Minibinder mutations against a Vibrionaceae helix-turn-helix regulator

The target was a helix-turn-helix transcriptional regulator from Vibrionaceae, possibly a single domain of it, with the sequence: MMNTVGKKIEKLRNNAKLTKEALAKKIRVSPGAISKWELEISKPKAESAQKLAEYFKVTLSSLMTDGSNLKTQPQMVSIPYFKYISAAAGSG

The starting design was a 64-residue minibinder with four helices: SIRAMLRRTRRAANARTPAEIRAARRFVRDYLGDDDDDARKARTDKEVLNVLRKFDRKVRRVAN

Backbone model:
């Protein structure tokens, strides 16, 4: 069976132990939005998909690509780019 | 469930009285407001009911 966006949303929500209503409130989407996505009536569009990906810390592409496995977003706790820019600015 | 969604959508799409139209507008806001430009832009009663008929067709496709 293909791992659809709707199935991924349901899995993520259940793993977080959230009701559909609770998830909708946390990511600030309409109350029925989770239901329509999980029932596969429609897919979340760009803005809603970004909210889901950010909330669950998964990449947008892994969420939205049917058949793909979910992939965790890279953690940027170490910020090499900002650290590098700060060091360069200090030396100037 | 999909059957419950089908029943709710059809009820909203068949709205006739002012109270039923208000309920239909709430349904559009609650289920369609994030992802459907037509739903977000719907202002007249005719536009609201057209949005609901479109959504009903999508629900029926899933339900068979």
């Amino acid at each position: 069976m293909m791992n659809t966006v709707g199935k991924k949303i349901e899995k993520l929500r259940n793993n977080a132990k959230l009701t559909k209503e609770a998830l909708a409130k946390k990511i600030r989407v309409s109350p029925g939005a989770i239901s329509k996505w999980e029932l596969e009536i429609s897919k979340p569009k760009a803005e809603s998909a970004q909210k889901l990906a950010e909330y669950f810390k998964v990449t947008l592409s892994s969420l939205m690509t049917d058949g793909s496995n979910l992939k965790t977003q890279p953690q940027m706790v170490s910020i090499p780019y900002f650290k590098y820019i700060s060091a360069a600015a200090g030396s100037g | 469930s999909i059957r419950a969604m089908l029943r709710r959508t059809r009820r909203a799409a068949n709205a006739r009285t002012p109270a039923e139209i208000r309920a239909a507008r709430r349904f559009v806001r609650d289920y369609l407001g994030d992802d459907d430009d037509d739903a977000r832009k719907a202002r007249t009663d005719k536009e609201v009911l057209n949005v609901l008929r479109k959504f009903d067709r999508k629900v029926r496709r899933v339900a068979n």

The site ran from target loop residues V29, S30 and P31, through a helix carrying G32, A33, S35, K36, W37 and L39, into a loop spanning E40 to K45 and on to S48. Binder I2 and M5 in helix 1 and F55, V59 and V62 in helix 4 covered the hydrophobic patch of target L39 and I41. Binder D30, Y31, D34 and D35 met the more polar remainder. All structures and changes in binding described here were computed, and none was measured. Each step was made from, and compared with, the best design so far, called the reference.

Step 1 introduced Y31E in helix 2, where the tyrosine lay against target G32 and hydrogen bonded through its backbone to target K36. The mutation was predicted to destabilize the complex. The glutamate hydrogen bonded with target S30 and G32, and binder D37 gained a salt bridge to target K45, but binder D34 lost part of its hold on S30. The new polar contacts apparently did not make up for the ring.

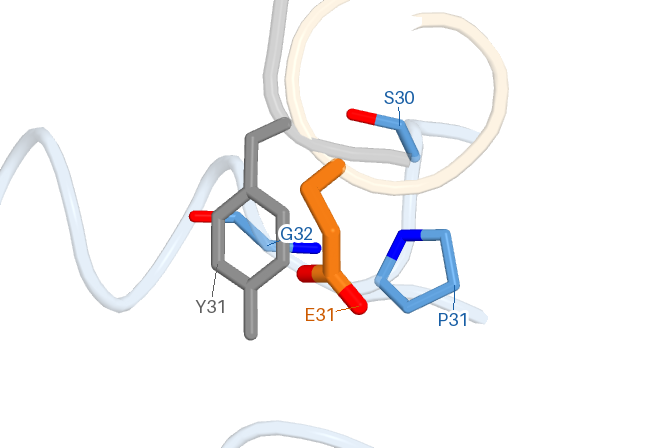
Y31E is shown beside target S30, P31 and G32, with the old side chain gray, the new one orange and target residues blue. In every panel, a dashed line is a polar contact in that particular model; the text goes by what most predictions agree on, which may be fewer bonds.

Step 2 made D34E in the loop after helix 2. The aspartate had touched target V29 and hydrogen bonded to target S30. This variant was expected to be a stronger binder and became the reference. The glutamate kept the hydrogen bonds and added a salt bridge to target K36, probably because its extra methylene gave it the reach. Binder M5 also shifted from target L39 toward S35 and K36.

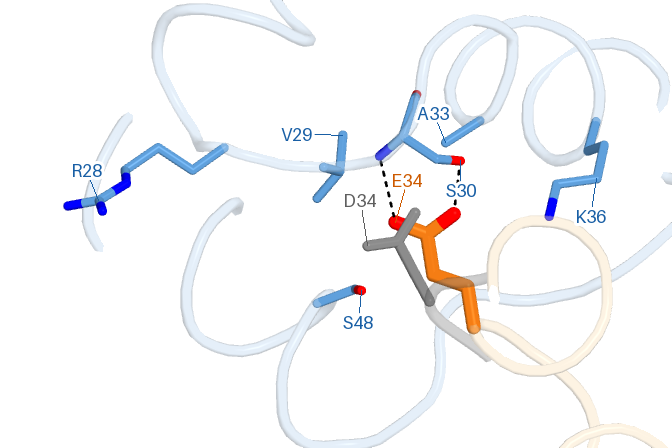
D34E is shown with target V29, S30, A33 and K36.

Step 3 combined A19K in helix 2, where the alanine had no lasting target contact, with V59I in helix 4, where the valine rested on target I41. The pair was predicted to destabilize the complex greatly. The binder could not be placed reliably, so neither crowding at I41 nor an effect of the added charge could be established.

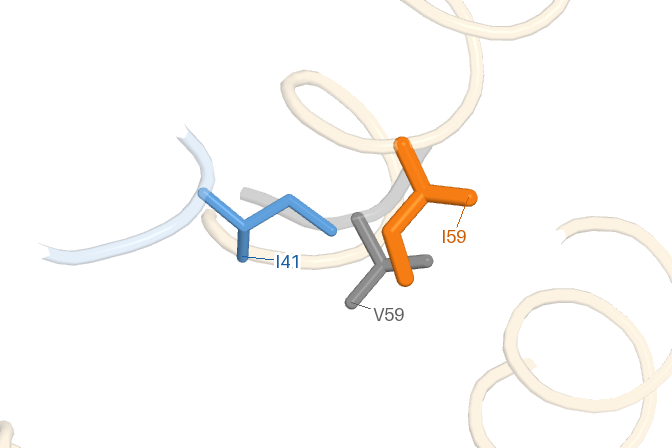
V59I is shown next to target I41.

Step 4 replaced neighboring loop acids with E34Y and D35N. Both had formed salt bridges to target K36, with E34 also bonding to target S30 and D35 to target W37 and S42. A much weaker binder was expected, and no dependable binding geometry emerged. Removing both negative charges beside K36 was a plausible cause, though the mutations were not separated.

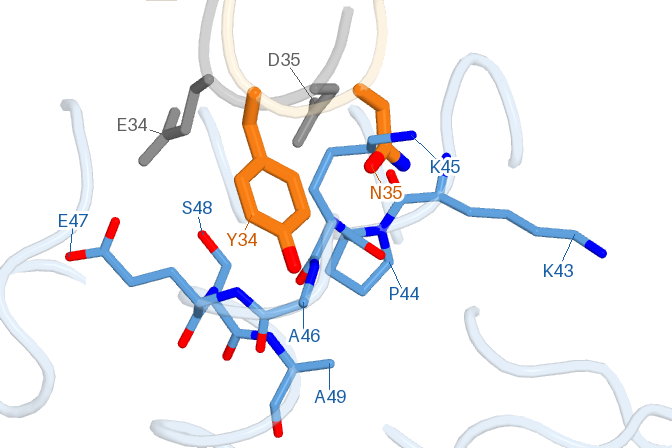
E34Y and D35N are laid onto the earlier design's pose, near target K43, P44, K45 and S48.

Step 5 paired Y31F with the reversion E34D. The tyrosine had contacted target G32 and K36, hydrogen bonding to the G32 backbone, while the glutamate linked target S30 and K36. The prediction was a much less stable complex. The phenylalanine lay against target P31 and G32, the aspartate lacked the salt bridge, and binder M5 came away from target S35, K36 and I41. Losing the hydroxyl, shortening the acid, or both may have shifted the binder.

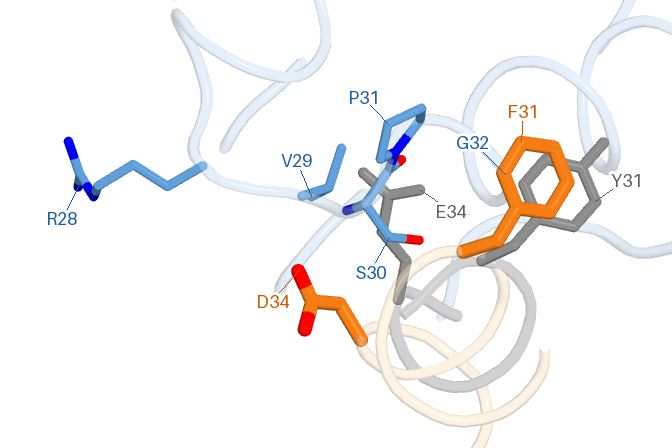
Y31F and E34D are shown near target V29, S30, P31 and G32, with the old binder laid onto the new pose.

Step 6 introduced D37P in helix 3 and K58V in helix 4, at residues that only grazed target K45 and I41, respectively. The variant was expected to bind far more weakly, and its position on the target was uncertain. Proline lacks a backbone amide hydrogen and valine is a poor helix former, so the cost may have lain in the binder's own shape.

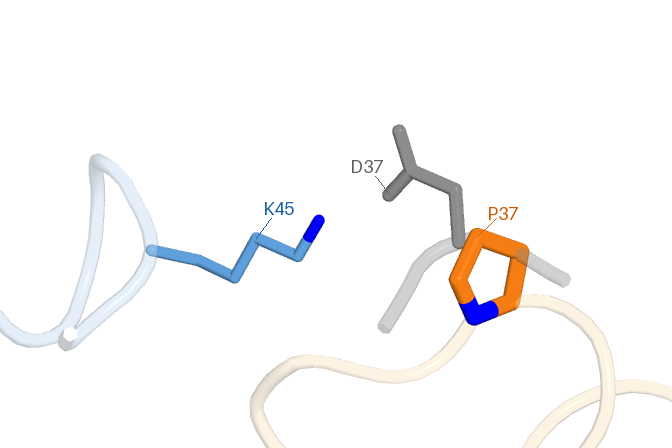
D37P is shown beside target K45.

Step 7 changed the same aspartate, lightly in contact with target K45, through D37Q alone. This was predicted to destabilize the complex severely. The glutamine found no steady partner, and binder M5 lost target S35, K36 and I41, although binder D35 gained a hydrogen bond to target S48. A negative charge near K45 may have mattered more than the slight contact suggested.

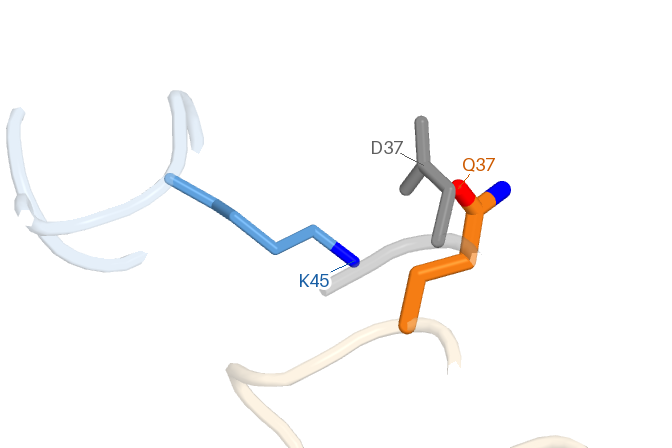
D37Q is shown with target K45.

Step 8 joined D37N, again at the edge of target K45, to V62M in helix 4, where the valine sat against target I41. A far weaker binder was predicted, with no trustworthy arrangement of the two chains. The result fitted a need for the charge at binder position 37, but the longer methionine could also have contributed.

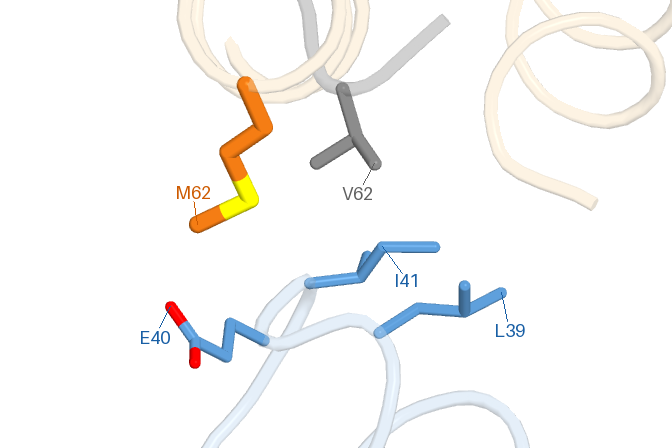
V62M is shown near target L39, E40 and I41.

Step 9 made I2L in helix 1 and L32H in helix 2. The isoleucine had just brushed target L39, and the leucine target K36. Together the mutations were predicted to destabilize the complex greatly, and no clear binding mode remained. Such marginal contacts did not explain so large a loss.

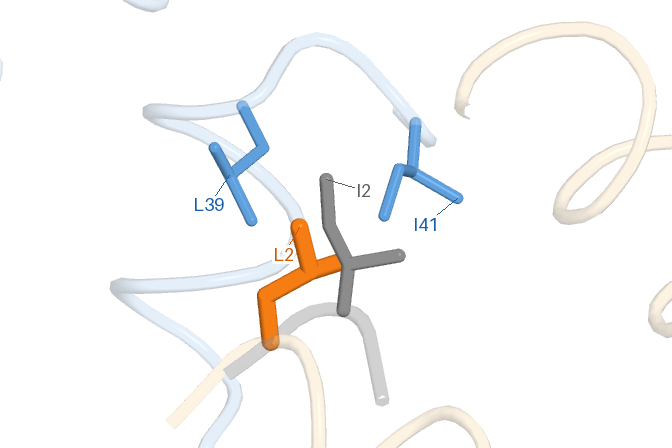
I2L is laid onto the earlier design's pose, beside target L39 and I41.

Step 10 combined Y31L with E34D, replacing the ring against target G32 and K36 and shortening the acid that reached target S30 and K36. The variant was expected to be a weaker binder. The leucine preserved the packing but not the hydrogen bond to the G32 backbone, and the aspartate had no persistent target contact. The shorter acid was a likely contributor, given step 2, but the leucine's share was unknown.

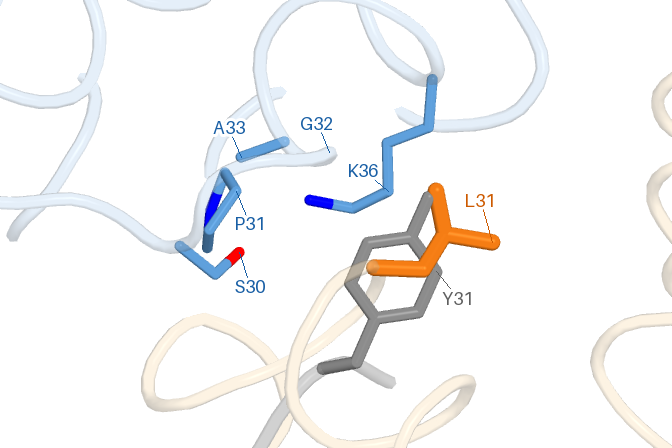
Y31L is shown with target S30, G32, A33 and K36.

Step 11 introduced F55D in helix 4, where the phenylalanine had lain across target K36 and I41. A large destabilization of the complex was predicted, and the aspartate's contacts could not be assigned with confidence. In this background, a small charged group apparently could not compensate for the lost hydrophobic surface.

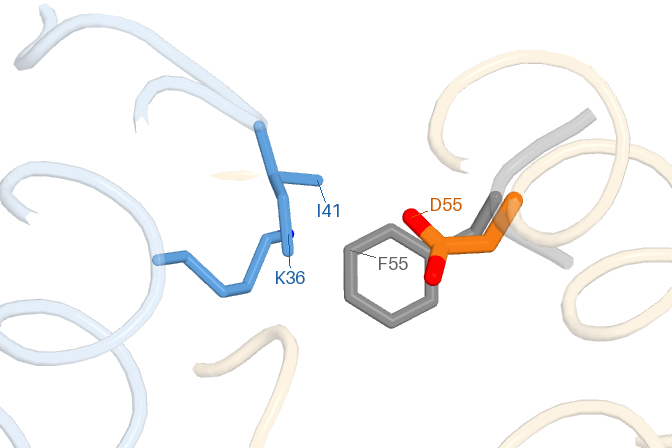
F55D is shown beside target K36 and I41.

Step 12 put E34P into the loop, replacing the glutamate that bonded to target S30 and K36. The result was expected to be a much weaker binder and had no well-defined placement. Proline could supply neither the salt bridge nor side-chain hydrogen bonds, and its ring may also have distorted the loop.

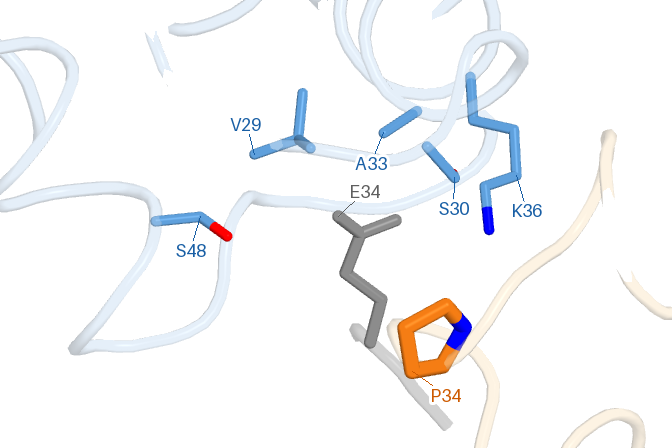
E34P is shown among target V29, S30, A33, K36 and S48.

Step 13 paired D35G with V59L. The aspartate had engaged target K36, W37 and S42, and the valine target I41. These mutations were predicted to destabilize the complex severely, leaving its geometry unresolved. Glycine removed a well-connected side chain and probably loosened the loop, although a poor fit of leucine at I41 was also possible.

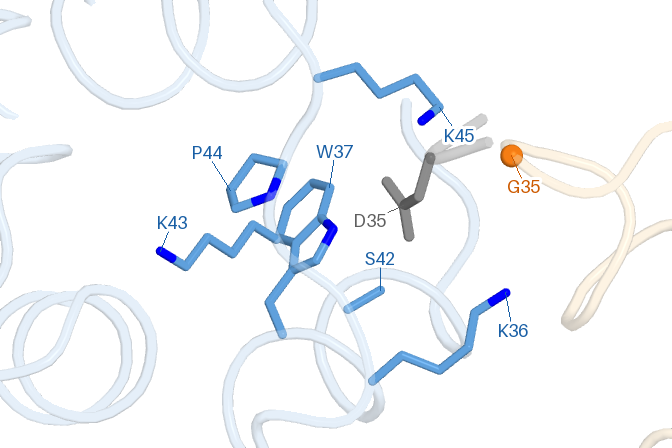
D35G is shown with target K36, W37, S42 and K45.

Step 14 combined G33V with F55D. The loop glycine had no regular target contact, while the phenylalanine covered target K36 and I41. The pair was predicted to stabilize the complex, and both mutations joined D34E in the reference. Binder D55 formed a salt bridge to target K36. Binder I2, M5 and E34 gained packing against target I41, L39 and V29, respectively, while binder Y31 lost its hydrogen bonds to target G32 and K36.

Since F55D alone had fared badly in step 11, the difference lay with G33V, even though the valine made no lasting target contact. It may have restricted the loop to a shape that let binder D55 take over the pairing with target K36. G33V was not tried alone, so its value without F55D was unknown.

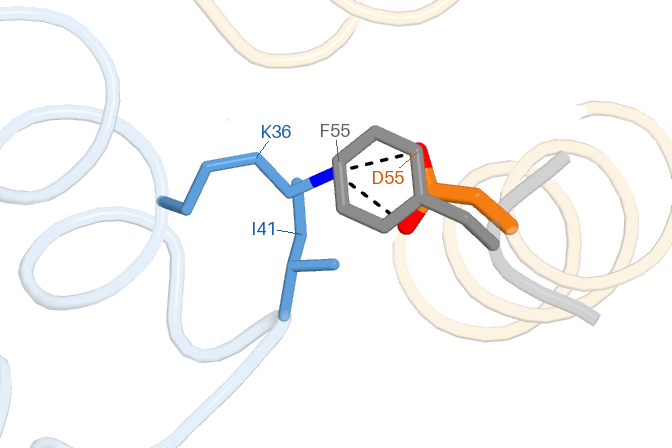
F55D is shown with target K36 and I41.

Step 15 made D30K in helix 2 and E34H in the loop. The D30 backbone had hydrogen bonded to target S30, and E34 now lay against target V29, A33 and W37. Much weaker binding was expected. The lysine kept the backbone bond, and the histidine touched V29 and bonded to target S48 but left A33 and W37. Binder D35 also lost target S42. Removing acids that faced a lysine-rich site may have been costly.

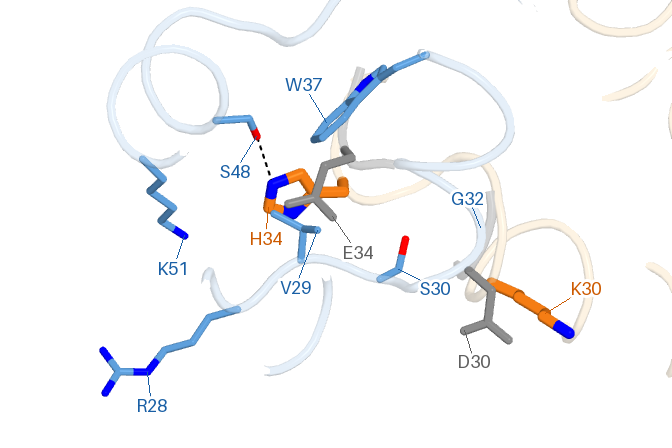
E34H and D30K are shown near target V29, S30, W37 and S48.

Step 16 introduced D35W, at the loop aspartate that nestled against target W37 and S42 and hydrogen bonded to both. The mutation was predicted to destabilize the complex greatly, and no credible bound structure resulted. Tryptophan was probably too bulky and could not accept hydrogen bonds as the carboxylate had. A need for that carboxylate would also fit the earlier asparagine and glycine variants.

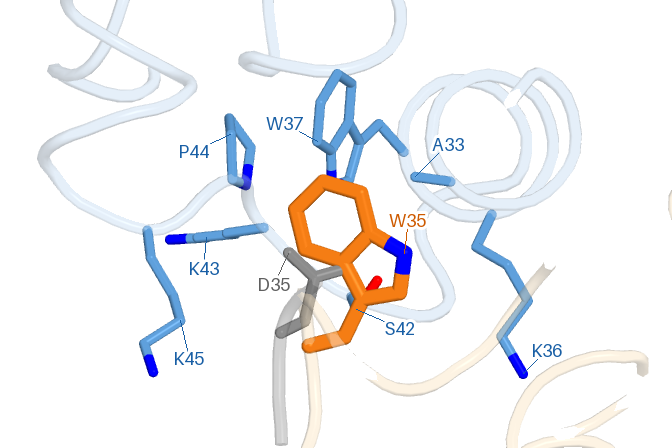
D35W is laid onto the earlier design's pose, among target K36, W37, S42 and P44.

Step 17 joined D30S to E34D, altering the residue whose backbone bonded to target S30 and the one lying on target V29, A33 and W37. The variant was expected to be a far weaker binder. The serine added backbone hydrogen bonds to target G32 and A33, and the aspartate bonded to target S30 but no longer reached W37. Binder D35 lost its packing against target S42. Lost packing or the missing charge at position 30 may have outweighed the added hydrogen bonds.

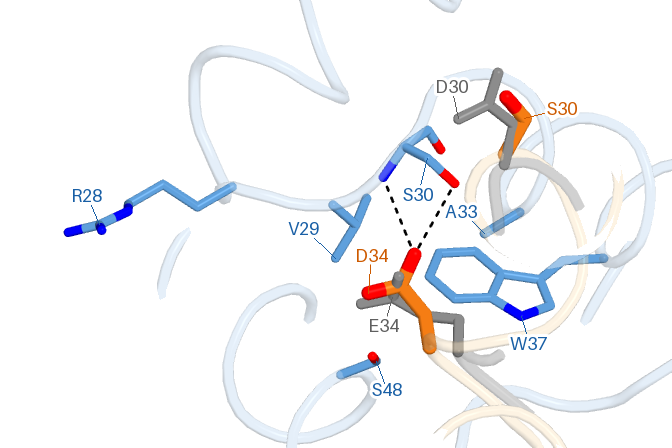
E34D and D30S are shown with target V29, S30, A33 and W37.

Step 18 combined Y31N with V59M, where the tyrosine had covered target G32 and K36 and the valine met target I41. A much less stable complex was predicted. The asparagine only skimmed G32 and K36. The methionine still touched I41, but binder M5 and V62 lost that contact, and M5 also left target L39. Either the smaller residue at 31 or the longer one at 59 could have unsettled the hydrophobic cluster.

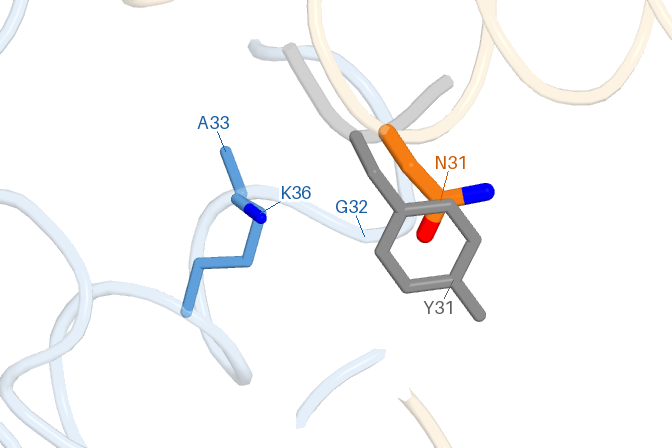
Y31N is shown beside target G32, A33 and K36.

Step 19 made R26K in helix 2 and R60E in helix 4. Neither arginine had been in steady contact with the target. The variant was expected to be a stronger binder and became the reference. The new residues had no steady target partners either, so contacts did not explain the gain. Lowering the binder's positive charge may have eased its approach to the target's lysines, but neither mutation was tested separately.

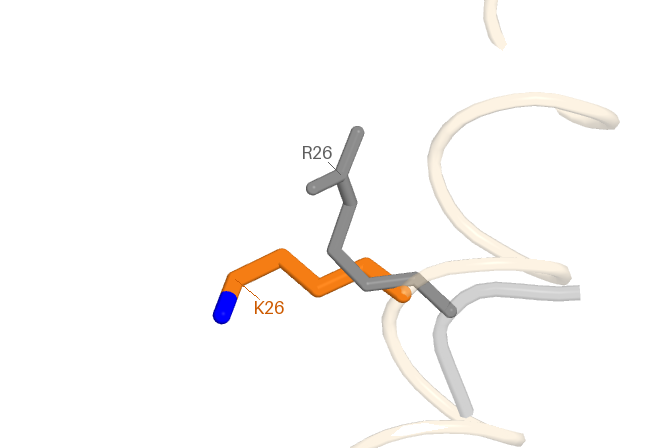
R26K is shown, with no target residue near enough to be drawn.

The best design overall came from step 19 and carried R26K, G33V, D34E, F55D and R60E. Its sequence was: SIRAMLRRTRRAANARTPAEIRAARKFVRDYLVEDDDDARKARTDKEVLNVLRKDDRKVERVAN

It was expected to be a much stronger binder than the starting design, and its interface was modelled with confidence.

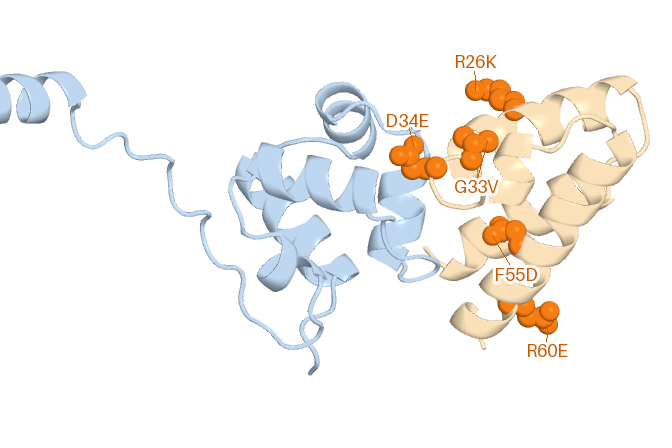
The whole final complex is shown with the target pale blue, the binder pale orange and the side chains that differ from the start as orange spheres.

Overall, the predictions favored acidic side chains against the polar part of this site. At binder position 34 they favored glutamate, which in the final model reached target V29, A33 and W37 and hydrogen bonded to target S48 and the S30 backbone. At 35 they favored aspartate against target W37 and S42, and at 37 an aspartate that ended up paired with target K45, a lysine that also had the like-charged binder R40 nearby. Binder D30 held target S30 and G32 through its backbone, while Y31 supplied a broad ring over target G32 and K36. Aspartate at binder position 55, paired with target K36, was favored only alongside valine at 33.

The predictions also favored keeping nonpolar cover over target L39 and I41, provided by binder I2, M5, V59 and V62, with K58 also resting on I41. Larger residues at 59 and 62 appeared only in disfavored double mutants, so the evidence against them was indirect. The changes to avoid were removing the acids at 34, 35 or 37, shortening E34, and replacing Y31, even when the substitution brought new hydrogen bonds.